# Side-chain edits in a minibinder designed against KdsC

The target was 3-deoxy-D-manno-octulosonate 8-phosphate phosphatase KdsC from Alphaproteobacteria.

Target sequence: MIRLFALDVDGVLTDGTLHYGADGEVLKAFNAKDGLGLSLLMKAGVHVAVISGRSSPALLRRLDDLGIRHHRLGTTAKNAALEDVCACLDLGFEDCAFMGDDLVDLDVMRAVAYAMAPSDAVSDVKAMADFVTDLPGGRGAVREAAEHIAARNGLTLADFASDARRVSQ

Starting binder sequence: MRELLKLPLDEKARFVKRNLPPEERRRFFRGVKQVSKEPPEEQGRLFILLADFFFERNVIRLEREAERQ

Predicted complex (target, then binder):
Amino acid sequence: MIRLFALDVDGVLTDGTLHYGADGEVLKAFNAKDGLGLSLLMKAGVHVAVISGRSSPALLRRLDDLGIRHHRLGTTAKNAALEDVCACLDLGFEDCAFMGDDLVDLDVMRAVAYAMAPSDAVSDVKAMADFVTDLPGGRGAVREAAEHIAARNGLTLADFASDARRVSQ
Amino acid sequence: MRELLKLPLDEKARFVKRNLPPEERRRFFRGVKQVSKEPPEEQGRLFILLADFFFERNVIRLEREAERQ
């Protein structure tokens, strides 16, 4: 059973484009379907964490809007960052999936029980992954991953899209 | 020759994560936790050594079980 879904941002939640102005990164473009997928996955009882080598005000606001409380930003030491999140949740790497797209993600992808990659991840990362999505980063890959994780846990995300309790028939 | 024991590292790691008995799987992930505390530049190499160790133990066990038939 996957109890924690950890993921990279650039090239996973985004298409990998960095929008720079003179003072640094000025915005990030996120996909609404990915956001709902993560929200429903959390309602289904799977923790979500974001681990990224970058930080930005846009990223922090997006995470807050989605209610993603666990994140380690501005770090390339992703195994240590994930271990820290696991300690907070009383989990281990055996409880984790990780979705990454580039070479910096290889070490953490090796360490987790279930490694995932978007369709446009670099080839070494896709070769490592246990599951590669059909959709690319920033364009539905994370929604697809969330649905896949729910299915592996015996759940369907659509069942969590309503406040009304399903009535036995 | 040791060509038969030189499976790609990704395949060895995947085999270990999927195929260890429950007790060995717990020991493996305890090892993963210890590797994650090492300097980042060493973690890839140490994970490979850990995976090789568990892979070799599991292969030897399976070979012995097959020989009893």

All structures and changes in binding described here came from computation, and none was measured.

1. The first design carried S36R in helix 3 of the starting binder, which could not be placed reliably on the target, so the serine had no assignable contacts. It ranked worse, and the start remained the running best. The variant could not be placed either, leaving no structural explanation.

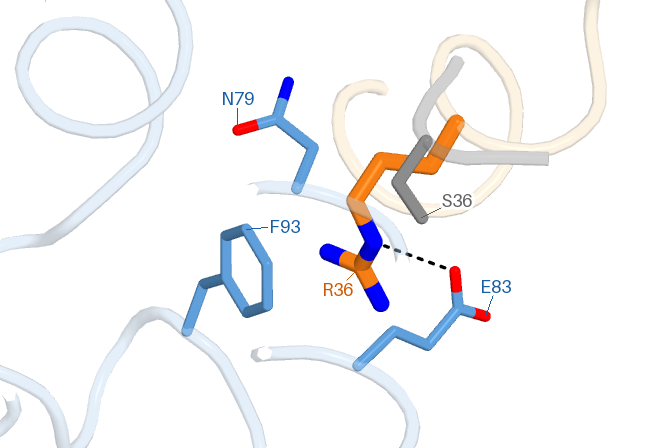
Binder edit S36R with target N79, E83 and F93, showing the old side chain in gray, the new one in orange and target residues in blue. Dashes in these pictures mark polar contacts in a single prediction; a bond that most other predictions lack is treated as absent in the text.

2. L9V+K33R+F55I changed helices 2, 3 and 4 of the starting binder, again at residues without assignable contacts. This design was predicted to bind better and became the running best. It adopted a defined position, with binder V9 against target R110. Binder R33 lay along target E83, formed a salt bridge with it and hydrogen-bonded to the backbone of target L91, while binder I55 made no consistent contact. The contacts of V9 and R33 may have anchored the binder, but no edit could be credited individually.

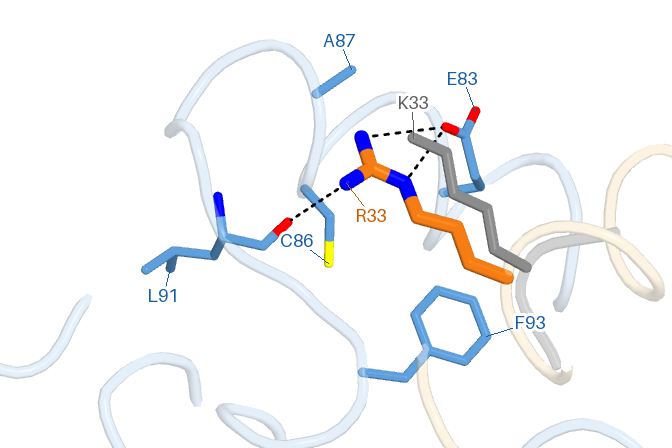
Binder edit K33R with target E83, C86, A87, L91 and F93.

3. D10E+R14E+K17D altered helix 2. Binder D10 had formed a salt bridge with target R110 and touched M128; binder R14 had hydrogen-bonded to the target backbone at A127 and M128, and binder K17 at M109, R110 and V112, while also touching target A113. The edits were expected to reduce affinity and were dropped. The binder changed position, and none of the new residues held a contact. Carboxylates cannot donate hydrogen bonds to backbone carbonyls, which plausibly contributed.

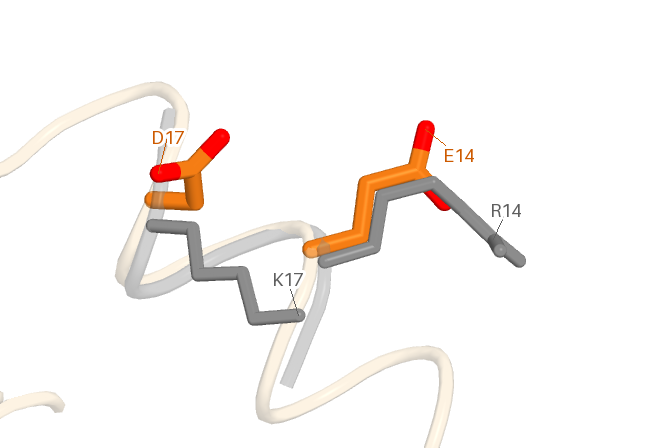
Binder edits K17D and R14E, with the old and new binders superimposed.

4. R14H alone replaced the arginine that bonded to the backbone of target A127 and M128. The design ranked far better and became the running best. Binder H14 retained the hydrogen bond to M128 and also packed against that residue. The compact ring may have fitted this surface more closely than arginine while still supplying a donor.

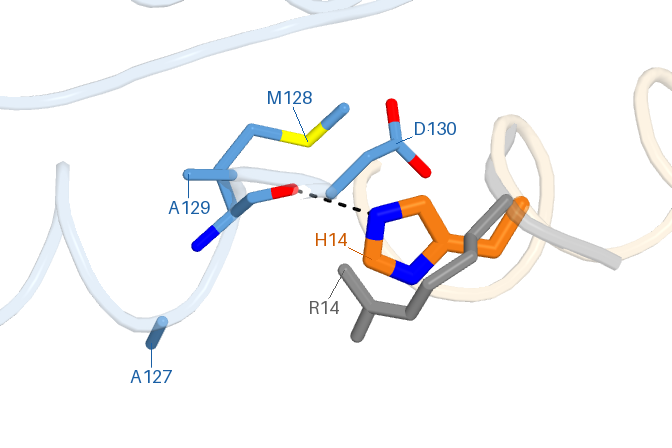
Binder edit R14H with target A127, M128, A129 and D130.

5. In D10E+H14E+R18K, the replaced binder residues were D10, which contacted target R110 and M128; H14, bonded to target M128; and R18, salt-bridged to target D130. The result was expected to be a weaker binder and was set aside. It docked differently, with no persistent contact at any edited position. A glutamate near the target's backbone carbonyls and acidic D130 was a possible cause, although its effect was not isolated.

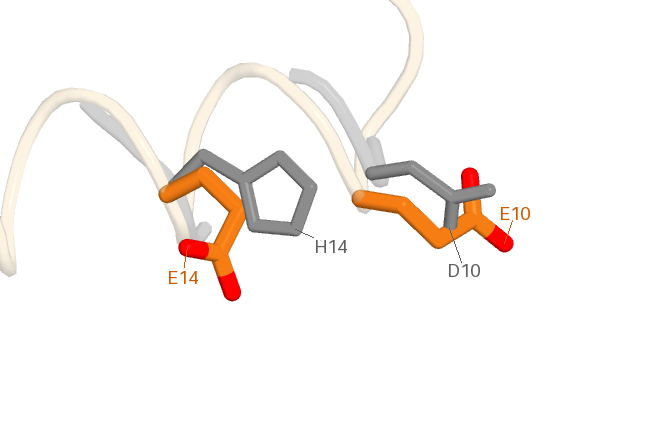
Binder edits H14E and D10E, with the old and new binders superimposed.

6. A13W replaced a helix 2 alanine that rested against target R110. The edit was predicted to destabilize the complex greatly, and alanine was kept. No reliable binding geometry emerged. The indole was probably too large for a space that a methyl group had occupied.

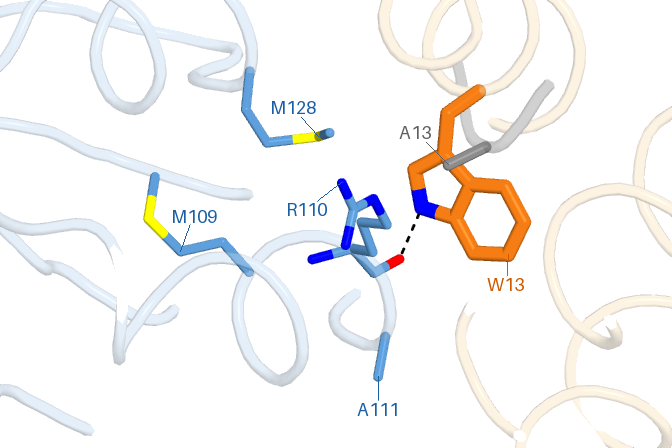
Binder edit A13W with target M109, R110, A111 and M128.

7. F47Y added a hydroxyl to the helix 4 phenylalanine that also lay against target R110. This design ranked far worse and was discarded. Its placement was uncertain, so the tyrosine's contacts could not be read. The hydroxyl may have crowded the site or been buried without a hydrogen-bonding partner.

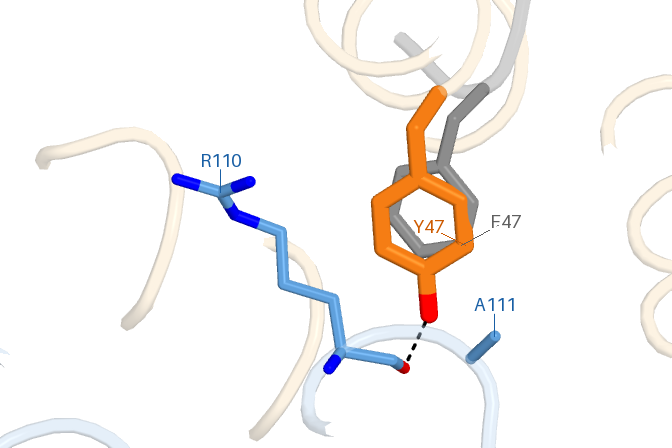
Binder edit F47Y with target R110 and A111.

8. F29W+Q43Y+F47E spanned helices 3 and 4. Binder F29 had packed against target F93, E94, V112 and A113, binder Q43 had grazed target N79, and binder F47 had contacted target R110. Predicted binding was far worse, and the running best stood. The variant had no dependable position on the target. Added bulk at positions 29 and 43 or the loss of the ring at 47 could each have been responsible.

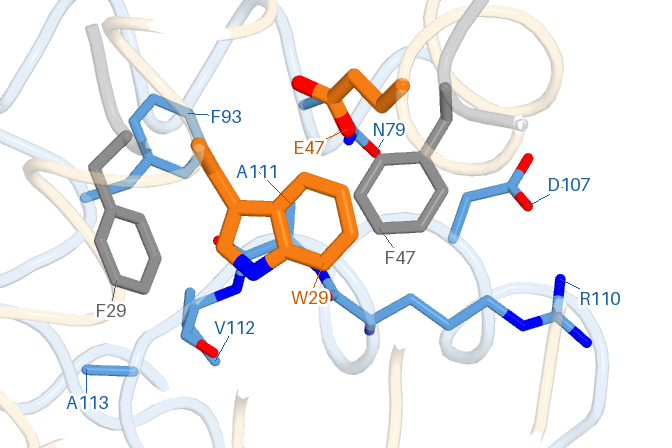
Binder edits F29W and F47E, overlaid on the earlier complex, with target residues including F93, R110, V112 and A113.

9. Q43L exchanged the glutamine that lightly touched target N79 for a nonpolar residue. It was expected to reduce affinity and was not retained. Binder L43 packed against target N79 and D107, and binder H14, S36 and P40 gained contacts with target D130, N79 and A77, respectively. These gains did not explain the result. Possibly leucine shielded polar groups from water without offering them hydrogen bonds.

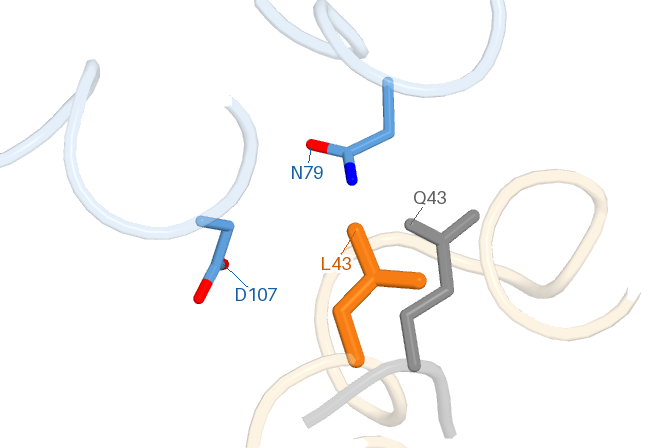
Binder edit Q43L with target N79 and D107.

10. D10E+F29E+F47R lengthened the aspartate paired with target R110 and placed charges at two binder phenylalanines: F29, on the target patch around F93, and F47, beside target R110. The design was expected to be a much weaker binder and was dropped. It sat differently on the target, with none of the new side chains steadily engaged. Lost aromatic packing and repulsion between binder R47 and target R110 were plausible contributors.

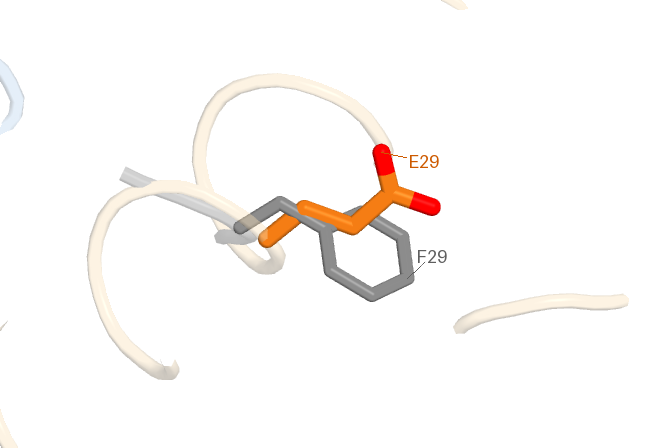
Binder edit F29E, with the old and new binders superimposed.

11. G44E added an acidic side chain in helix 4, where glycine had made no consistent target contact. The edit was predicted to stabilize the complex greatly, making this design the running best. Binder E44 formed a salt bridge with target R110, although it also approached the like-charged target D107. Binder S36 gained a backbone-to-backbone hydrogen bond with target A80, binder P40 met target A77, and binder Q43 hydrogen-bonded to target N79, while binder F29 lost target V112. The new interactions apparently outweighed any repulsion, and replacing glycine may also have steadied the helix.

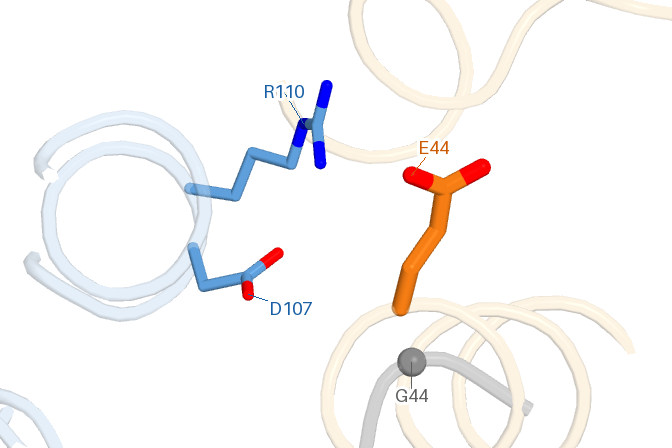
Binder edit G44E with target D107 and R110.

12. H14K replaced a histidine that packed against target M128, bonded to its backbone and by now also hydrogen-bonded to target D130. The design ranked about the same, so histidine stayed. Binder K14 kept the packing against target M128 and bonded to the backbone of A127 instead. Histidine and lysine thus shared a packing contact that arginine had lacked, suggesting that fit mattered more here than positive charge.

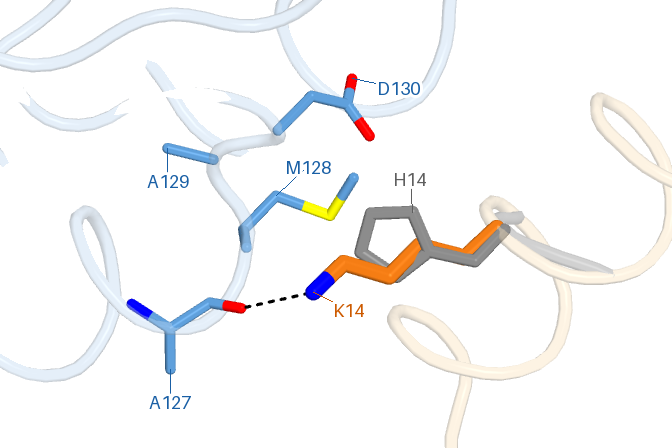
Binder edit H14K with target A127, M128, A129 and D130.

13. H14E+S36R+D52N changed three helices. Binder H14 had engaged target M128 and D130; binder S36 had nestled against target N79 and F93 and bonded through its backbone to target A80; binder D52 had no regular target partner. The combination was predicted to bind far worse and was not carried forward. No trustworthy complex was obtained. Either interface edit could have disrupted it, through charge at position 14 or size at 36.

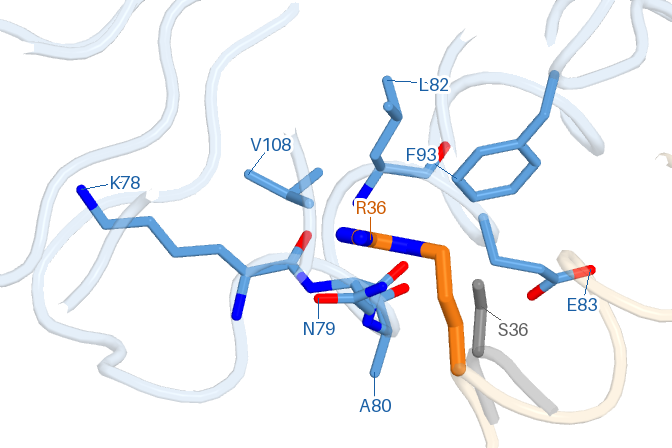
Binder edit S36R, overlaid on the earlier complex, with target residues including N79, A80, E83 and F93.

14. S36R was then made alone, at the serine adjoining target N79, A80 and F93. A large reduction in affinity was expected, and serine was retained. The binder again lacked a well-defined position, showing that this edit was sufficient for such a loss. Where the two backbones came within hydrogen-bonding distance, there was probably no room for arginine.

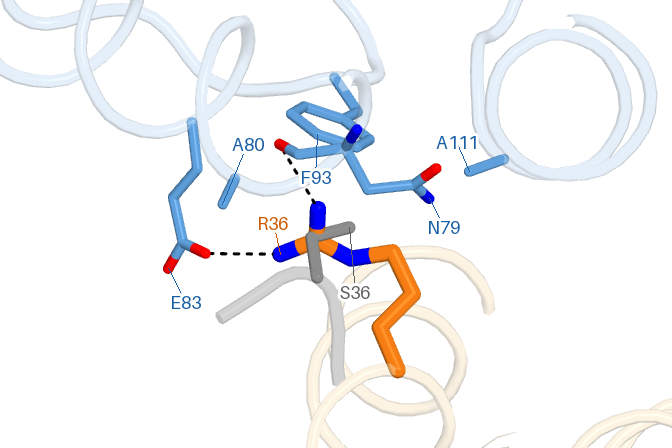
Binder edit S36R with target N79, A80, E83, F93 and A111.

15. D10E+A13Y+Q43V altered binder D10 and A13, both in contact with target R110, and binder Q43, which hydrogen-bonded to target N79 and packed against it and D107. The design ranked far worse, leaving the running best unchanged. Its contacts could not be assigned. Tyrosine may have overfilled position 13, as tryptophan seemed to, and valine could not supply glutamine's hydrogen bond, but the effects were not separable.

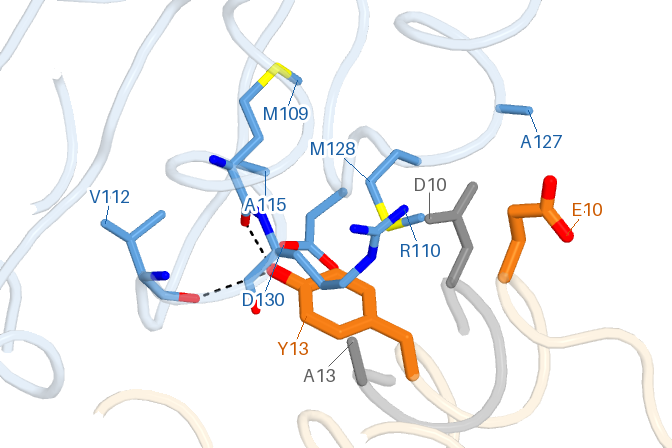
Binder edits A13Y and D10E with target residues including M109, R110, A127 and M128.

16. D10E by itself added a methylene to the aspartate that formed a salt bridge with target R110 and touched M128. It was predicted to bind worse, and aspartate was kept. Binder E10 lay against target A127 and M128 without the salt bridge. Elsewhere, binder A13 lost target R110, binder S36 exchanged its backbone bond to target A80 for a hydrogen bond to N79, and binder K37 lost target E83. New packing of binder F29 and E44 against target V112 and R110, respectively, apparently did not compensate. Side-chain length seemed to matter even with the charge conserved.

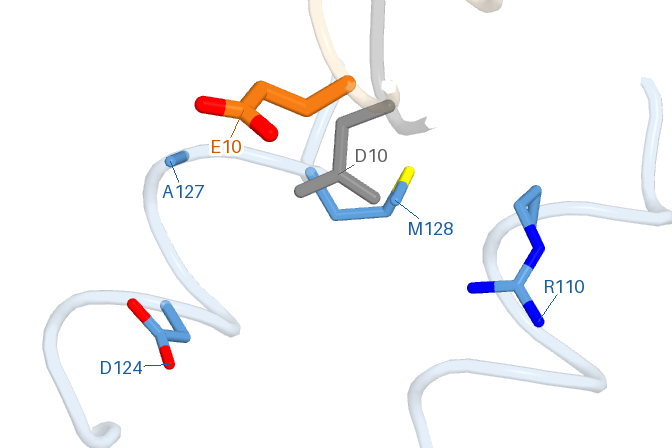
Binder edit D10E with target R110, D124, A127 and M128.

17. V9I+D10E+S36R enlarged binder V9 and D10, both touching target R110, and binder S36, beside target N79, A80 and F93. Together the edits were predicted to destabilize the complex severely, and none was kept. The binder could not be positioned with confidence. D10E and S36R had each been unfavorable alone and probably accounted for the result, leaving the effect of V9I unknown.

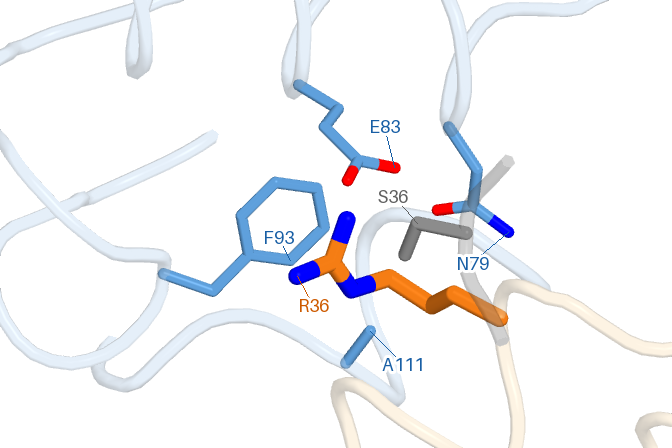
Binder edit S36R with target N79, E83, F93 and A111.

18. R33L+S36A+K37T shortened three helix 3 side chains. Binder R33 had formed a salt bridge with target E83, binder K37 had leaned on the same glutamate, and binder S36 had contacted target N79, A80 and F93. This design was expected to be a far weaker binder and was not adopted. Its binding geometry was unresolved. Removing the positive charges around target E83 was a likely factor, though losing the serine hydroxyl may also have mattered.

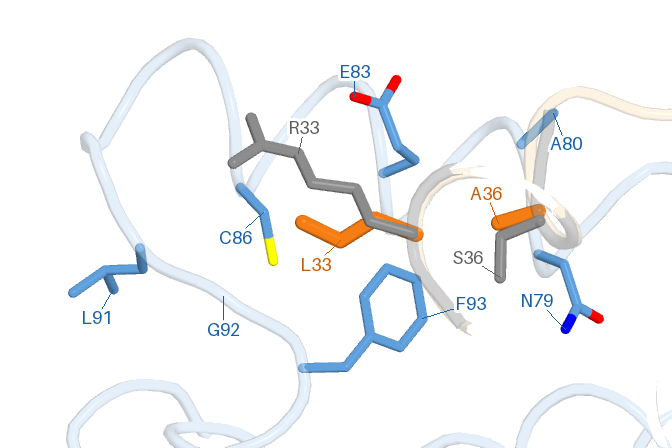
Binder edits R33L and S36A, overlaid on the earlier complex, with target residues including N79, A80, E83 and F93.

The best design overall was design 11, which carried L9V+R14H+K33R+G44E+F55I. It ranked far better than the start and had a confidently predicted interface.

Final binder sequence: MRELLKLPVDEKAHFVKRNLPPEERRRFFRGVRQVSKEPPEEQERLFILLADFFIERNVIRLEREAERQ

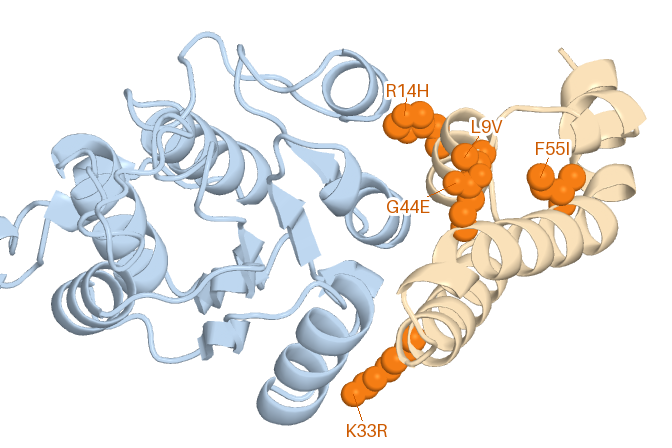
The whole final complex, with the target in pale blue, the binder in pale orange and side chains that differ from the start as orange spheres.

The predictions favored a binder that surrounded target R110, with salt bridges from binder D10 and E44 and nonpolar packing from binder V9, A13 and F47. In binder helix 2, position 14 was best served by histidine or lysine, each able to bond to the target backbone and pack against target M128. Binder K17 donated further hydrogen bonds to the target backbone, and binder R18 paired with target D130, though neither was edited alone.

In helices 3 and 4, the favored design placed the hydrophobic binder residues F29 and V32 against target F93, and the basic R33 and K37 against target E83; these preferences rested on contacts and combined edits. It also kept a small serine at binder position 36, close to the target backbone, and a polar glutamine at 43, bonded to target N79.

The predictions disfavored bulky side chains at binder positions 13 and 36, leucine at 43, and even the conservative edits D10E and F47Y. Designs with an acid at binder position 14 or 17, or a charge replacing F29 or F47, also ranked worse, although those edits were only examined alongside others.